# Shaping a nanobody against a Treponema Hpt domain

The target is an Hpt (histidine phosphotransfer) domain-containing protein from Treponema phagedenis. The site is a mostly helical surface that mixes hydrophobic side chains with polar and charged ones.

Target sequence: MSMDKSTVLNASLALERLGGDTEIYDSLRKTFLEVYANDIEKSLKPVFSLPVSELFSDAEAAHVTHQLKGAALSIGAEKLGNLASEINNLLREQHTSTEQLIEQLTAMLNDLRKYYAQTRAALQA

Starting binder, a nanobody of 121 residues: QVQLVESGGGLVQAGDSLRLSCAASGLTSDILLMGWFRQAPGREREFVASINWGAGITYGTDSVKGRFAISRDNAKNTMYLQMNSLKPEDTAVYYCAAVTFDDDDDINLYWGQGTQVTVSS

In silico complex, binder last:
Amino acid sequence: MSMDKSTVLNASLALERLGGDTEIYDSLRKTFLEVYANDIEKSLKPVFSLPVSELFSDAEAAHVTHQLKGAALSIGAEKLGNLASEINNLLREQHTSTEQLIEQLTAMLNDLRKYYAQTRAALQA
Amino acid sequence: QVQLVESGGGLVQAGDSLRLSCAASGLTSDILLMGWFRQAPGREREFVASINWGAGITYGTDSVKGRFAISRDNAKNTMYLQMNSLKPEDTAVYYCAAVTFDDDDDINLYWGQGTQVTVSS
Repeated sequence: MSMDKSTVLNASLALERLGGDTEIYDSLRKTFLEVYANDIEKSLKPVFSLPVSELFSDAEAAHVTHQLKGAALSIGAEKLGNLASEINNLLREQHTSTEQLIEQLTAMLNDLRKYYAQTRAALQA
Repeated sequence: QVQLVESGGGLVQAGDSLRLSCAASGLTSDILLMGWFRQAPGREREFVASINWGAGITYGTDSVKGRFAISRDNAKNTMYLQMNSLKPEDTAVYYCAAVTFDDDDDINLYWGQGTQVTVSS
């Protein structure tokens, strides 16, 4: 079932997926804040330490976006998790960069920075 | 489908060590996180420790900090809890939990059946 993918944080949805287990949700939330404690450039260094054109051939960039997707969706960070999923799919399906793909990924990474910051702020409120 | 099997529990004396294992099988999804919880008689289940499966970063509750260490072996899909300097207050059934996700963005939670740890004075 498709849920509101534009929501920054939907804790109720995440709890429902976990069978209502608040102890598991709290553990996932705390772990998310620890794993993603820094600005995105440090937390996702494989994505932000290379030129965008090189990301399409970089297995570690695909790996860390996959990890972010799962982590974000598990706590109800729908906006962040769905964008991470789209980026991961692009990186896994495209192995040669073009000008259009570089422009597309650059825009998505700019949005990822914004959504990441929004998500961290919502978890800390 | 997914099964979590705990092992390594038992009866020990205060100050002793134990190592718990939790083996995950039947996986068709990726593991996000595994964790240990415990429940003593008459008390609610409480969080003990967790490990982020990808990054290996761990978190543990204050009451076990410095005494318990969580670790993993990704190749065997197995998590461990090294419990040192055990106290009678650590007596509980210890449960393994796993959170998974798949390509359809489904998030699932699985629990083991638990293993008893009893620490006598």

Residues are numbered sequentially along each chain, without an antibody numbering scheme. All structures here are computed models, and every binding outcome is a prediction drawn from them. Each step modifies the current lead, the best design so far, and is compared with it.

## The surface around target Thr31 and Gly70

What happens when the binder's CDR2 changes asparagine 52 to leucine? The replacement is expected to hurt binding. Asn52 rests against target Val35, and leucine keeps that contact while adding Tyr36. However, binder Ile57 loses target Glu34, which may mean the loop has shifted. A new salt bridge from binder Asp103 to target Arg92 does not rescue the design, and Asn52 stays.

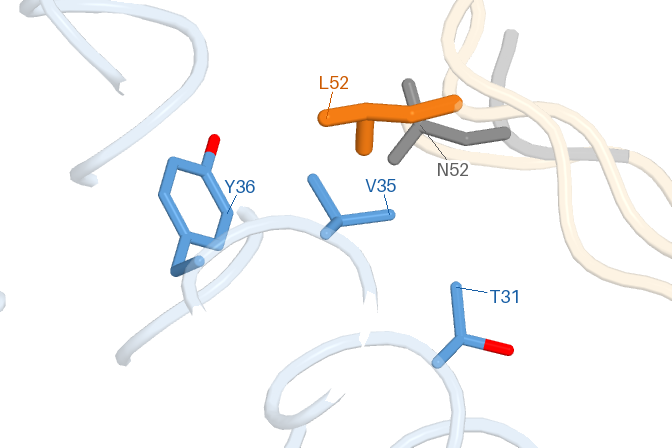
Asparagine 52 to leucine near target Thr31, Val35 and Tyr36, with the old side chain gray, the new one orange and target residues blue. In every panel, a dashed line is a polar contact in that particular model; the description keeps to bonds found in a majority of the models.

What does leucine 32 to alanine do in CDR1? Predicted binding hardly moves. Leu32 lies against target Gly70, while alanine makes no lasting contact. Elsewhere, binder Asp102 gains a backbone hydrogen bond with target Lys69, and binder Asp103 pairs with target Arg92. Either the leucine contributes little or these gains offset its loss. The current lead stands.

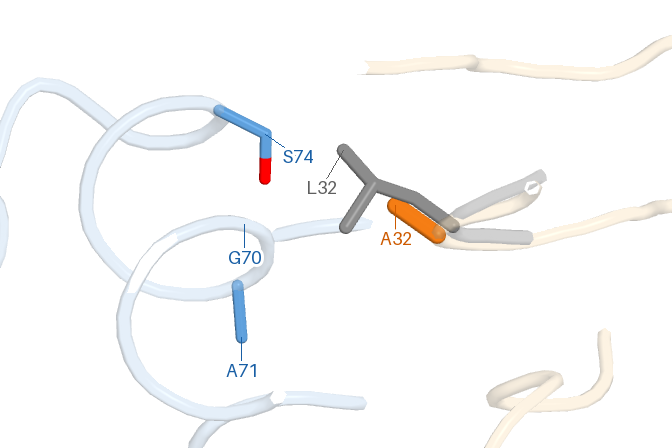
Leucine 32 to alanine, with target Gly70, Ala71 and Ser74.

How does serine 50 to glutamine fare in CDR2? It scores about level with the current lead and is not adopted. Both side chains hydrogen-bond to target Ser27 and Thr31, and glutamine also presses against Ser27. The longer amide appears to do much the same job as the hydroxyl.

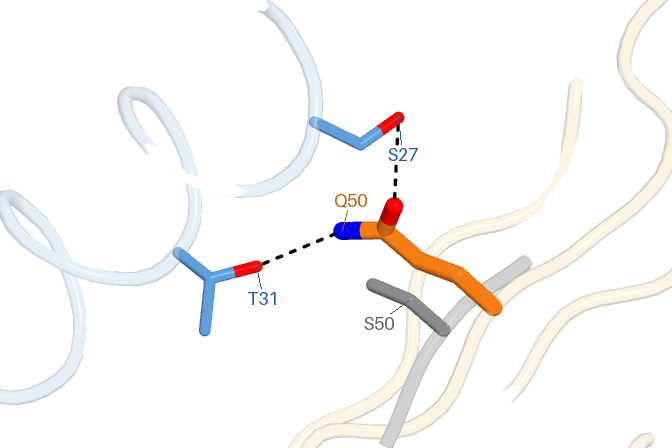
Serine 50 to glutamine, with target Ser27 and Thr31.

What about leucine 32 to tyrosine? The modelled interface deteriorates, so leucine remains. The ring extends this position's reach from target Gly70 to Leu28, Ala71 and Ser74. Glycine and alanine leave a shallow hollow on a helix, but a rigid ring may be too bulky to sit there comfortably. Touching more of the target need not mean fitting it better.

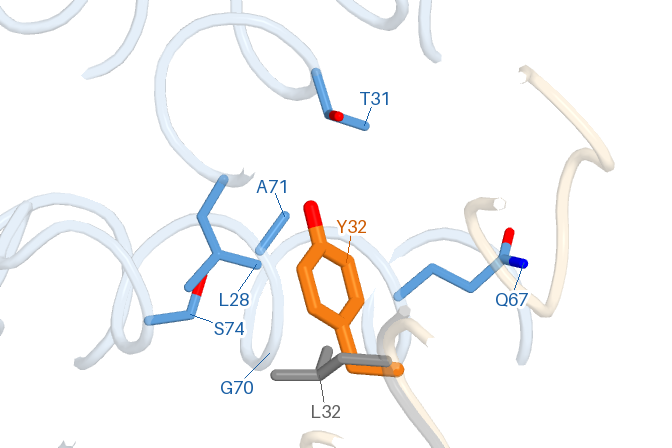
Leucine 32 to tyrosine, with target Leu28, Gly70, Ala71 and Ser74 among the residues shown.

Does valine 99 to tyrosine in CDR3 make a difference? The prediction is essentially unchanged, and valine stays. Tyrosine keeps target Leu18 but trades Leu28 for Ile24. Binder Leu32 moves from target Gly70 to Leu28, and binder Leu33 and Phe47 pick up target Ile24. Meanwhile, binder Phe101 and Ile107 lose target Lys69 and Leu73, respectively. The ring seems to redistribute the packing with no net gain.

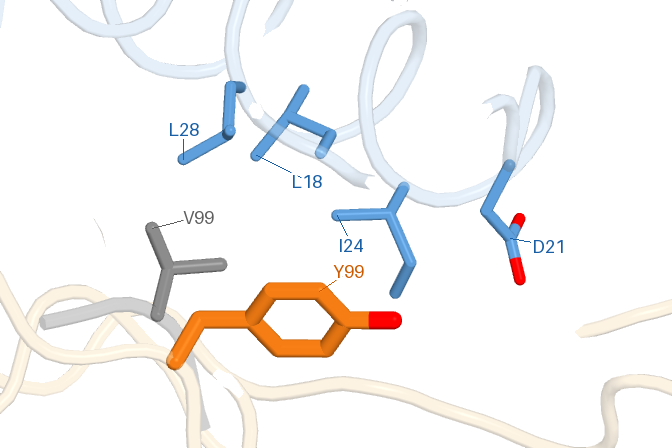
Valine 99 to tyrosine, with target Leu18, Asp21, Ile24 and Leu28.

How does the design respond to leucine 33 to arginine in CDR1? This step is predicted to diminish binding and is discarded. Leu33 sits against target Leu28 and Thr31. Arginine keeps both, reaches Ser27 and hydrogen-bonds to Thr31, but finds no acidic partner. Partly burying a positive charge beside a leucine probably costs more than the hydrogen bond returns.

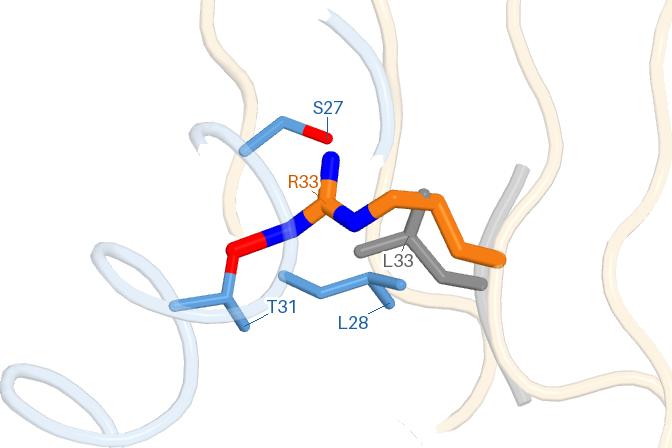
Leucine 33 to arginine, with target Ser27, Leu28 and Thr31.

## The CDR3 tip and the CDR2 loop

What follows from aspartate 104 to asparagine in CDR3? It is predicted to boost binding, and this design becomes the current lead. Neither residue holds a contact with the target, but neighboring binder Asp105 gains a hydrogen bond to target Ser85. Removing a charge from a run of aspartates may ease repulsion within the loop and let it settle differently.

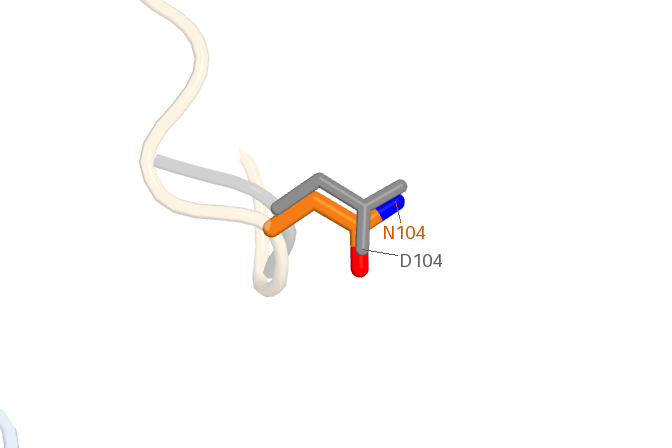
Aspartate 104 to asparagine, with no target residue near enough to show.

Does alanine 55 to phenylalanine in CDR2 alter the result? The two designs score about alike, so alanine stays. Ala55 only grazes target Val35, whereas the ring lies against Val35 and Gln67, and binder Ile57 gains target Thr31. In CDR3, however, binder Asp105 loses its bond to target Ser85 and binder Ile107 leaves target Leu73. The gains and losses plausibly cancel.

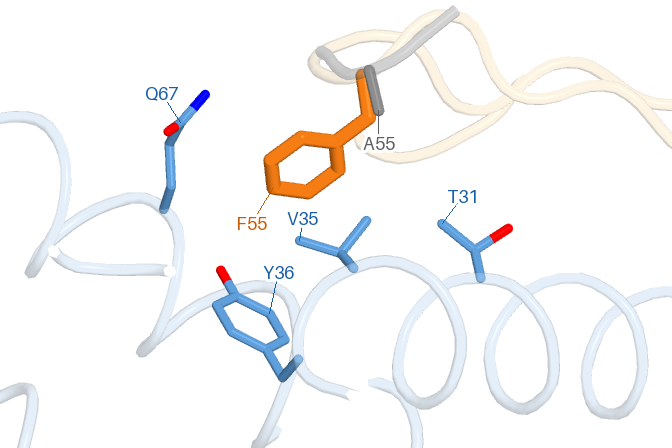
Alanine 55 to phenylalanine, with target Thr31, Val35, Tyr36 and Gln67.

What if CDR2 takes both serine 50 to threonine and glycine 54 to asparagine? The modelled interface improves, and both replacements join the current lead. Threonine preserves serine's hydrogen bond to target Ser27 and adds packing there, as its extra methyl group would allow. Asn54 brushes target Gln67, where glycine made no lasting contact, and binder Tyr59 also settles against target Ser27. A snugger fit around Ser27 is a possible explanation, but neither replacement can be credited alone.

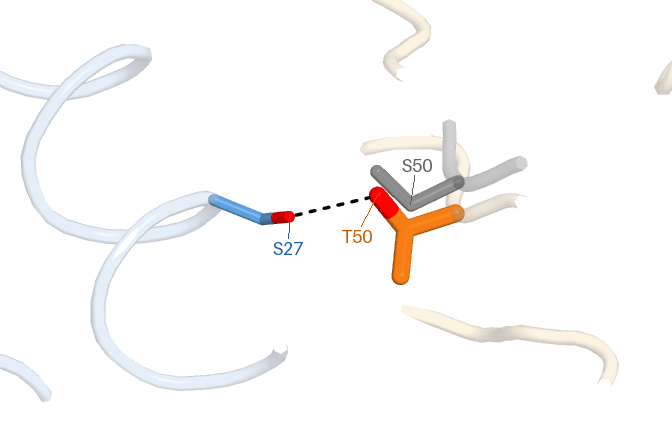
Serine 50 to threonine, with target Ser27.

## The target's Gly70 hollow and Ser27 to Glu34 stretch

How does leucine 32 to phenylalanine compare? It scores far below the current lead and is dropped. Like tyrosine, it spreads from target Gly70 onto Leu28, Ala71 and Ser74, and here binder Tyr59 also gains a hydrogen bond to target Glu34. Both rings fare poorly while alanine is tolerated, which suggests that the trouble is bulk, not tyrosine's hydroxyl.

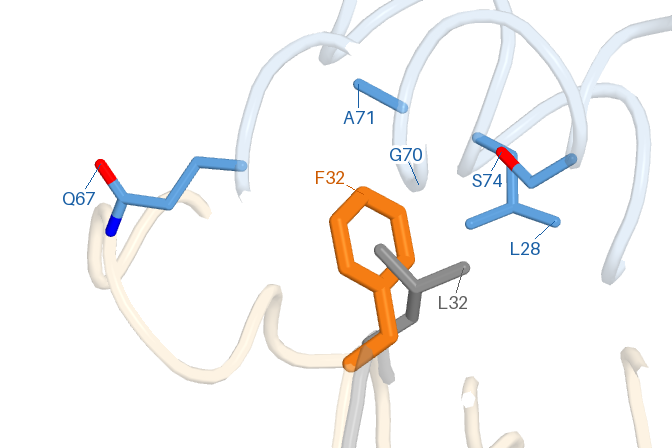
Leucine 32 to phenylalanine, with target Leu28, Gln67, Gly70, Ala71 and Ser74.

What comes of pairing tyrosine 59 to threonine in CDR2 with leucine 109 to tryptophan in CDR3? The pair is expected to hurt binding badly, and neither is kept. Threonine retains target Lys30 but loses Ser27. Tryptophan retains target Leu18 but exchanges Ile24 for Gly19, while binder Phe37 gains target Glu23. Lost packing at either position could be responsible, and this step cannot separate them.

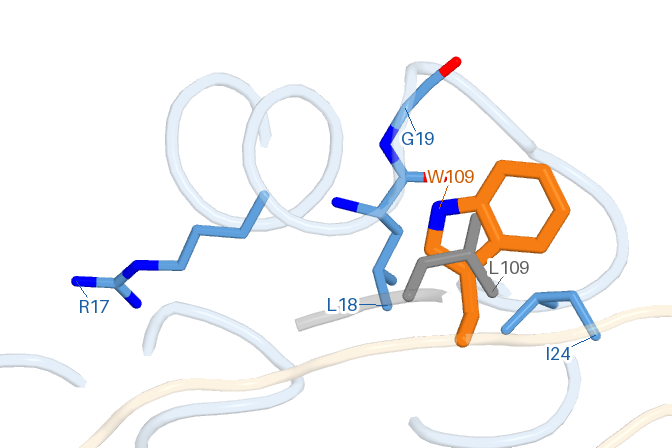
Leucine 109 to tryptophan, with target Arg17, Leu18, Gly19 and Ile24.

Does isoleucine 57 to leucine matter in CDR2? The modelled interface is about as good as before, so isoleucine remains. Leucine keeps the contact with target Glu34 and adds Thr31. These isomers have the same size and similar hydrophobicity, and the surface appears to accept either branching pattern.

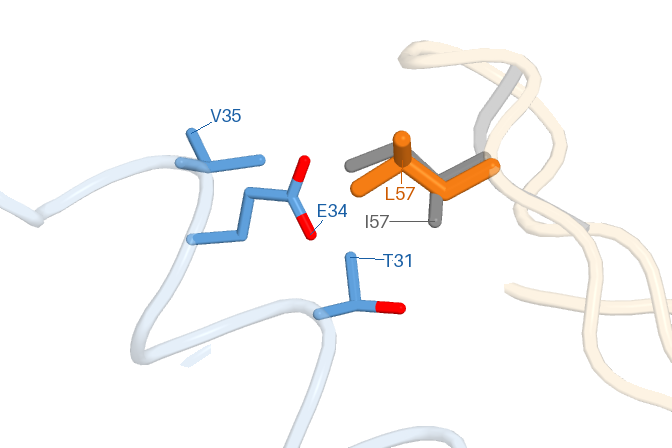
Isoleucine 57 to leucine, with target Thr31, Glu34 and Val35.

What about isoleucine 57 to tryptophan together with phenylalanine 101 to serine in CDR3? The combination is inferior by the score and is set aside. Tryptophan adds target Thr31 to the Glu34 contact. Phe101 covers target His66, Lys69 and Gly70, but serine only skims the latter two.

Elsewhere, binder Arg45 pairs with target Asp21 as binder Phe37 leaves it, and binder Val99 gains target Leu28. Binder Tyr59 gives up target Ser27 and hydrogen-bonds to Lys30. The cause could be bulk at 57, the small side chain at 101, or both.

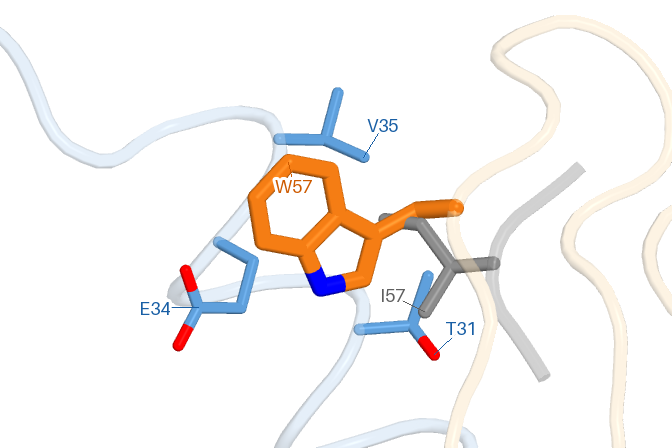
Isoleucine 57 to tryptophan, with target Thr31, Glu34 and Val35.

How do tyrosine 59 to lysine and aspartate 105 to asparagine work together? Predicted binding holds steady, and the current lead is retained. Lysine keeps tyrosine's contacts with target Ser27 and Lys30 and adds a salt bridge to Glu23. Binder Thr58 also gains a backbone hydrogen bond with target Lys30. In CDR3, neutral Asn105 keeps target Leu73 and Ser85 but forfeits the salt bridge to Lys69. One ion pair may simply compensate for the other.

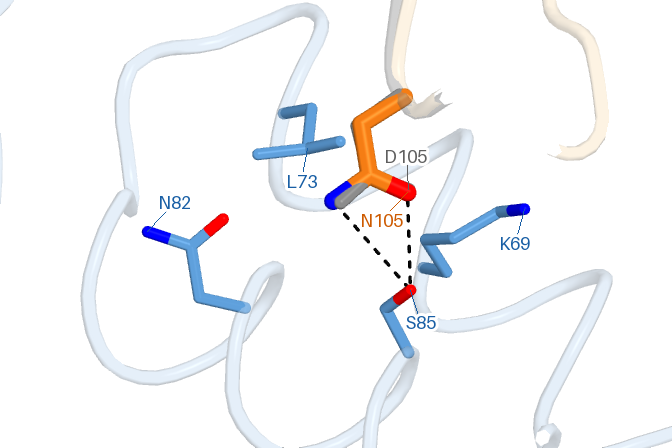
Aspartate 105 to asparagine, with target Lys69, Leu73, Asn82 and Ser85.

And tyrosine 59 to glutamine with aspartate 103 to serine? This design scores below the current lead and goes no further. Glutamine still lies against target Ser27 and Lys30, and now hydrogen-bonds to Ser27. In CDR3, serine loses the salt bridge between Asp103 and target Arg92 and finds no substitute. That uncompensated loss may matter, though so may removing the ring at 59.

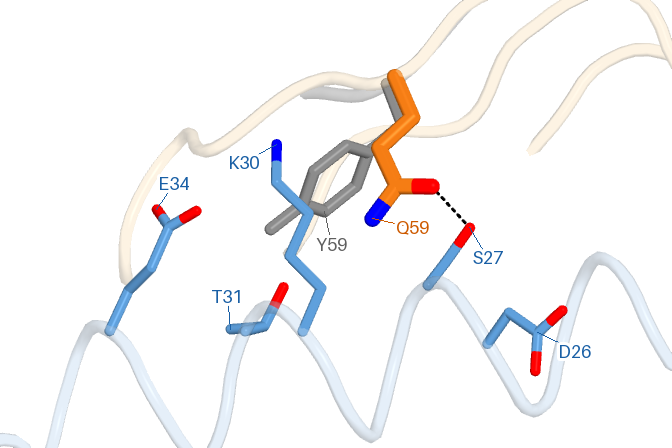
Tyrosine 59 to glutamine, with target Asp26, Ser27, Lys30, Thr31 and Glu34.

## The patches at target Lys69 and Ser27

What is the effect of phenylalanine 101 to glutamine? The score is much the same, and the replacement is not taken up. The ring's packing against target His66, Lys69 and Gly70 gives way to light contact with Lys69, Gly70 and Leu73, while binder Asp105 now packs against target Lys69. The ring therefore seems dispensable, so its loss alone is unlikely to explain the earlier result with Ser101 and Trp57.

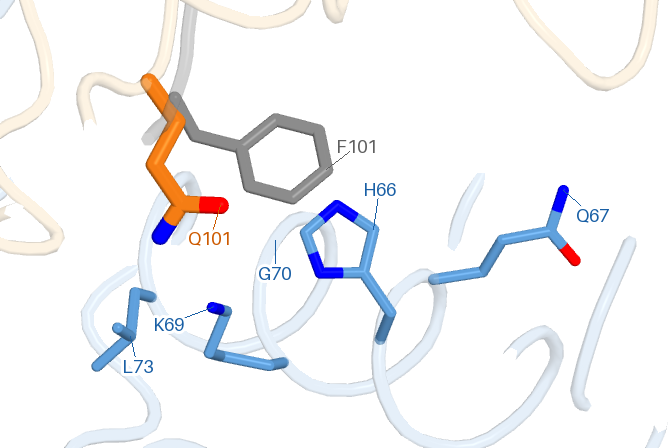
Phenylalanine 101 to glutamine, with target His66, Gln67, Lys69, Gly70 and Leu73.

What happens with leucine 33 to tyrosine plus threonine 50 to aspartate? The pair is expected to make little difference, and neither is carried forward. Tyrosine stays on target Leu28 and swaps Ser27 for Ile24. Aspartate keeps the hydrogen bond to Ser27 but loses the packing. Binder Tyr59 leaves target Ser27 and hydrogen-bonds to Glu34, while binder Phe37 loses target Asp21. An uncharged ring may suit position 33 better than arginine does, although the paired replacement clouds that comparison.

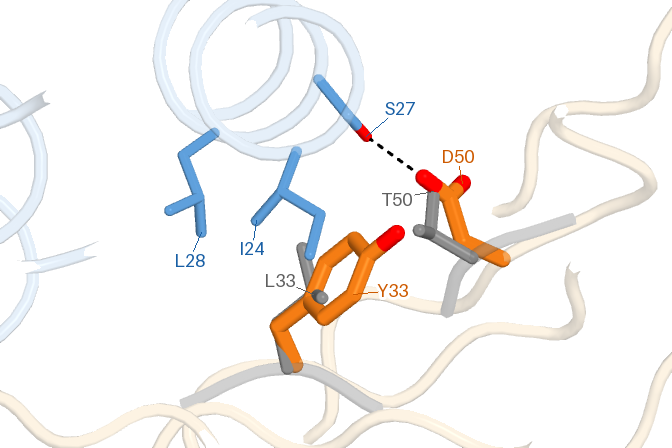
Leucine 33 to tyrosine and threonine 50 to aspartate, with target Ile24, Ser27 and Leu28.

How does phenylalanine 101 to leucine turn out? It is superior by the score and becomes the current lead. Leucine rests only lightly on target His66, Lys69, Gly70 and Leu73. Binder Asp105 gains packing against target Lys69, and binder Leu33 loses target Ser27. Glutamine allows the same Asp105 contact without a predicted benefit, so the contacts alone do not explain the gain. A medium-sized nonpolar side chain may simply suit this spot.

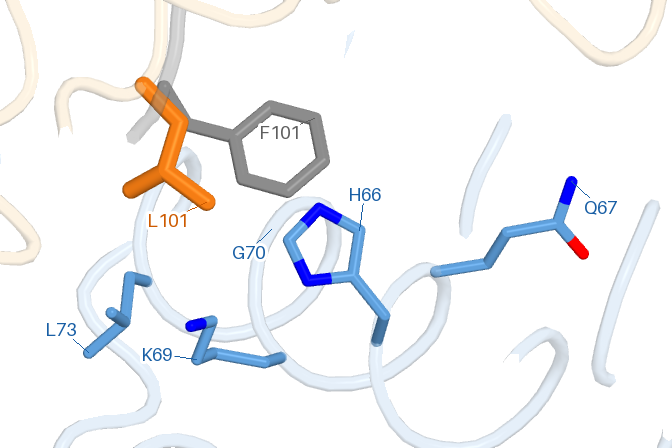
Phenylalanine 101 to leucine, with target His66, Gln67, Lys69, Gly70 and Leu73.

## The whole interface

The best design overall carries serine 50 to threonine, glycine 54 to asparagine, phenylalanine 101 to leucine and aspartate 104 to asparagine. It scores far above the starting nanobody, and its interface is predicted with confidence.

Final sequence: QVQLVESGGGLVQAGDSLRLSCAASGLTSDILLMGWFRQAPGREREFVATINWNAGITYGTDSVKGRFAISRDNAKNTMYLQMNSLKPEDTAVYYCAAVTLDDNDDINLYWGQGTQVTVSS

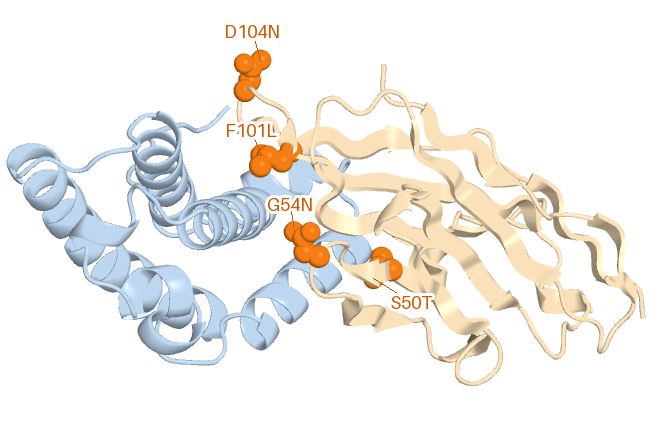
The whole final complex, with the target pale blue, the binder pale orange and side chains that differ from the start as orange spheres.

The predictions favor a binder that covers the target's hydrophobic residues with moderately sized aliphatic side chains. Binder Val99 and Leu109 meet target Leu18, binder Leu33 meets target Leu28, and binder Ile107 lies across target Arg17, Leu73 and Ser74. Binder Ile57 covers target Thr31 and Glu34, and leucine is the preferred residue among those tried at binder position 101. The framework contributes too, with binder Phe37 against target Asp21 and Ile24.

Around this packing, the favored design has a hydrogen-bonding residue at 50 for target Ser27, Asn52 against target Thr31, and Tyr59 along target Ser27 and Lys30. Binder Asp30 bonds to target His66, and binder Asp105 engages target Lys69 and Ser85. At position 104, which faces no target partner, neutral asparagine is preferred to aspartate.

The predictions argue against aromatic rings at binder position 32, arginine at 33 and leucine at 52. They also disfavor Thr59 with Trp109, Trp57 with Ser101, and Gln59 with Ser103, though only as pairs. On this surface, they favor modest adjustments of shape and charge over larger side chains that merely touch more of the target.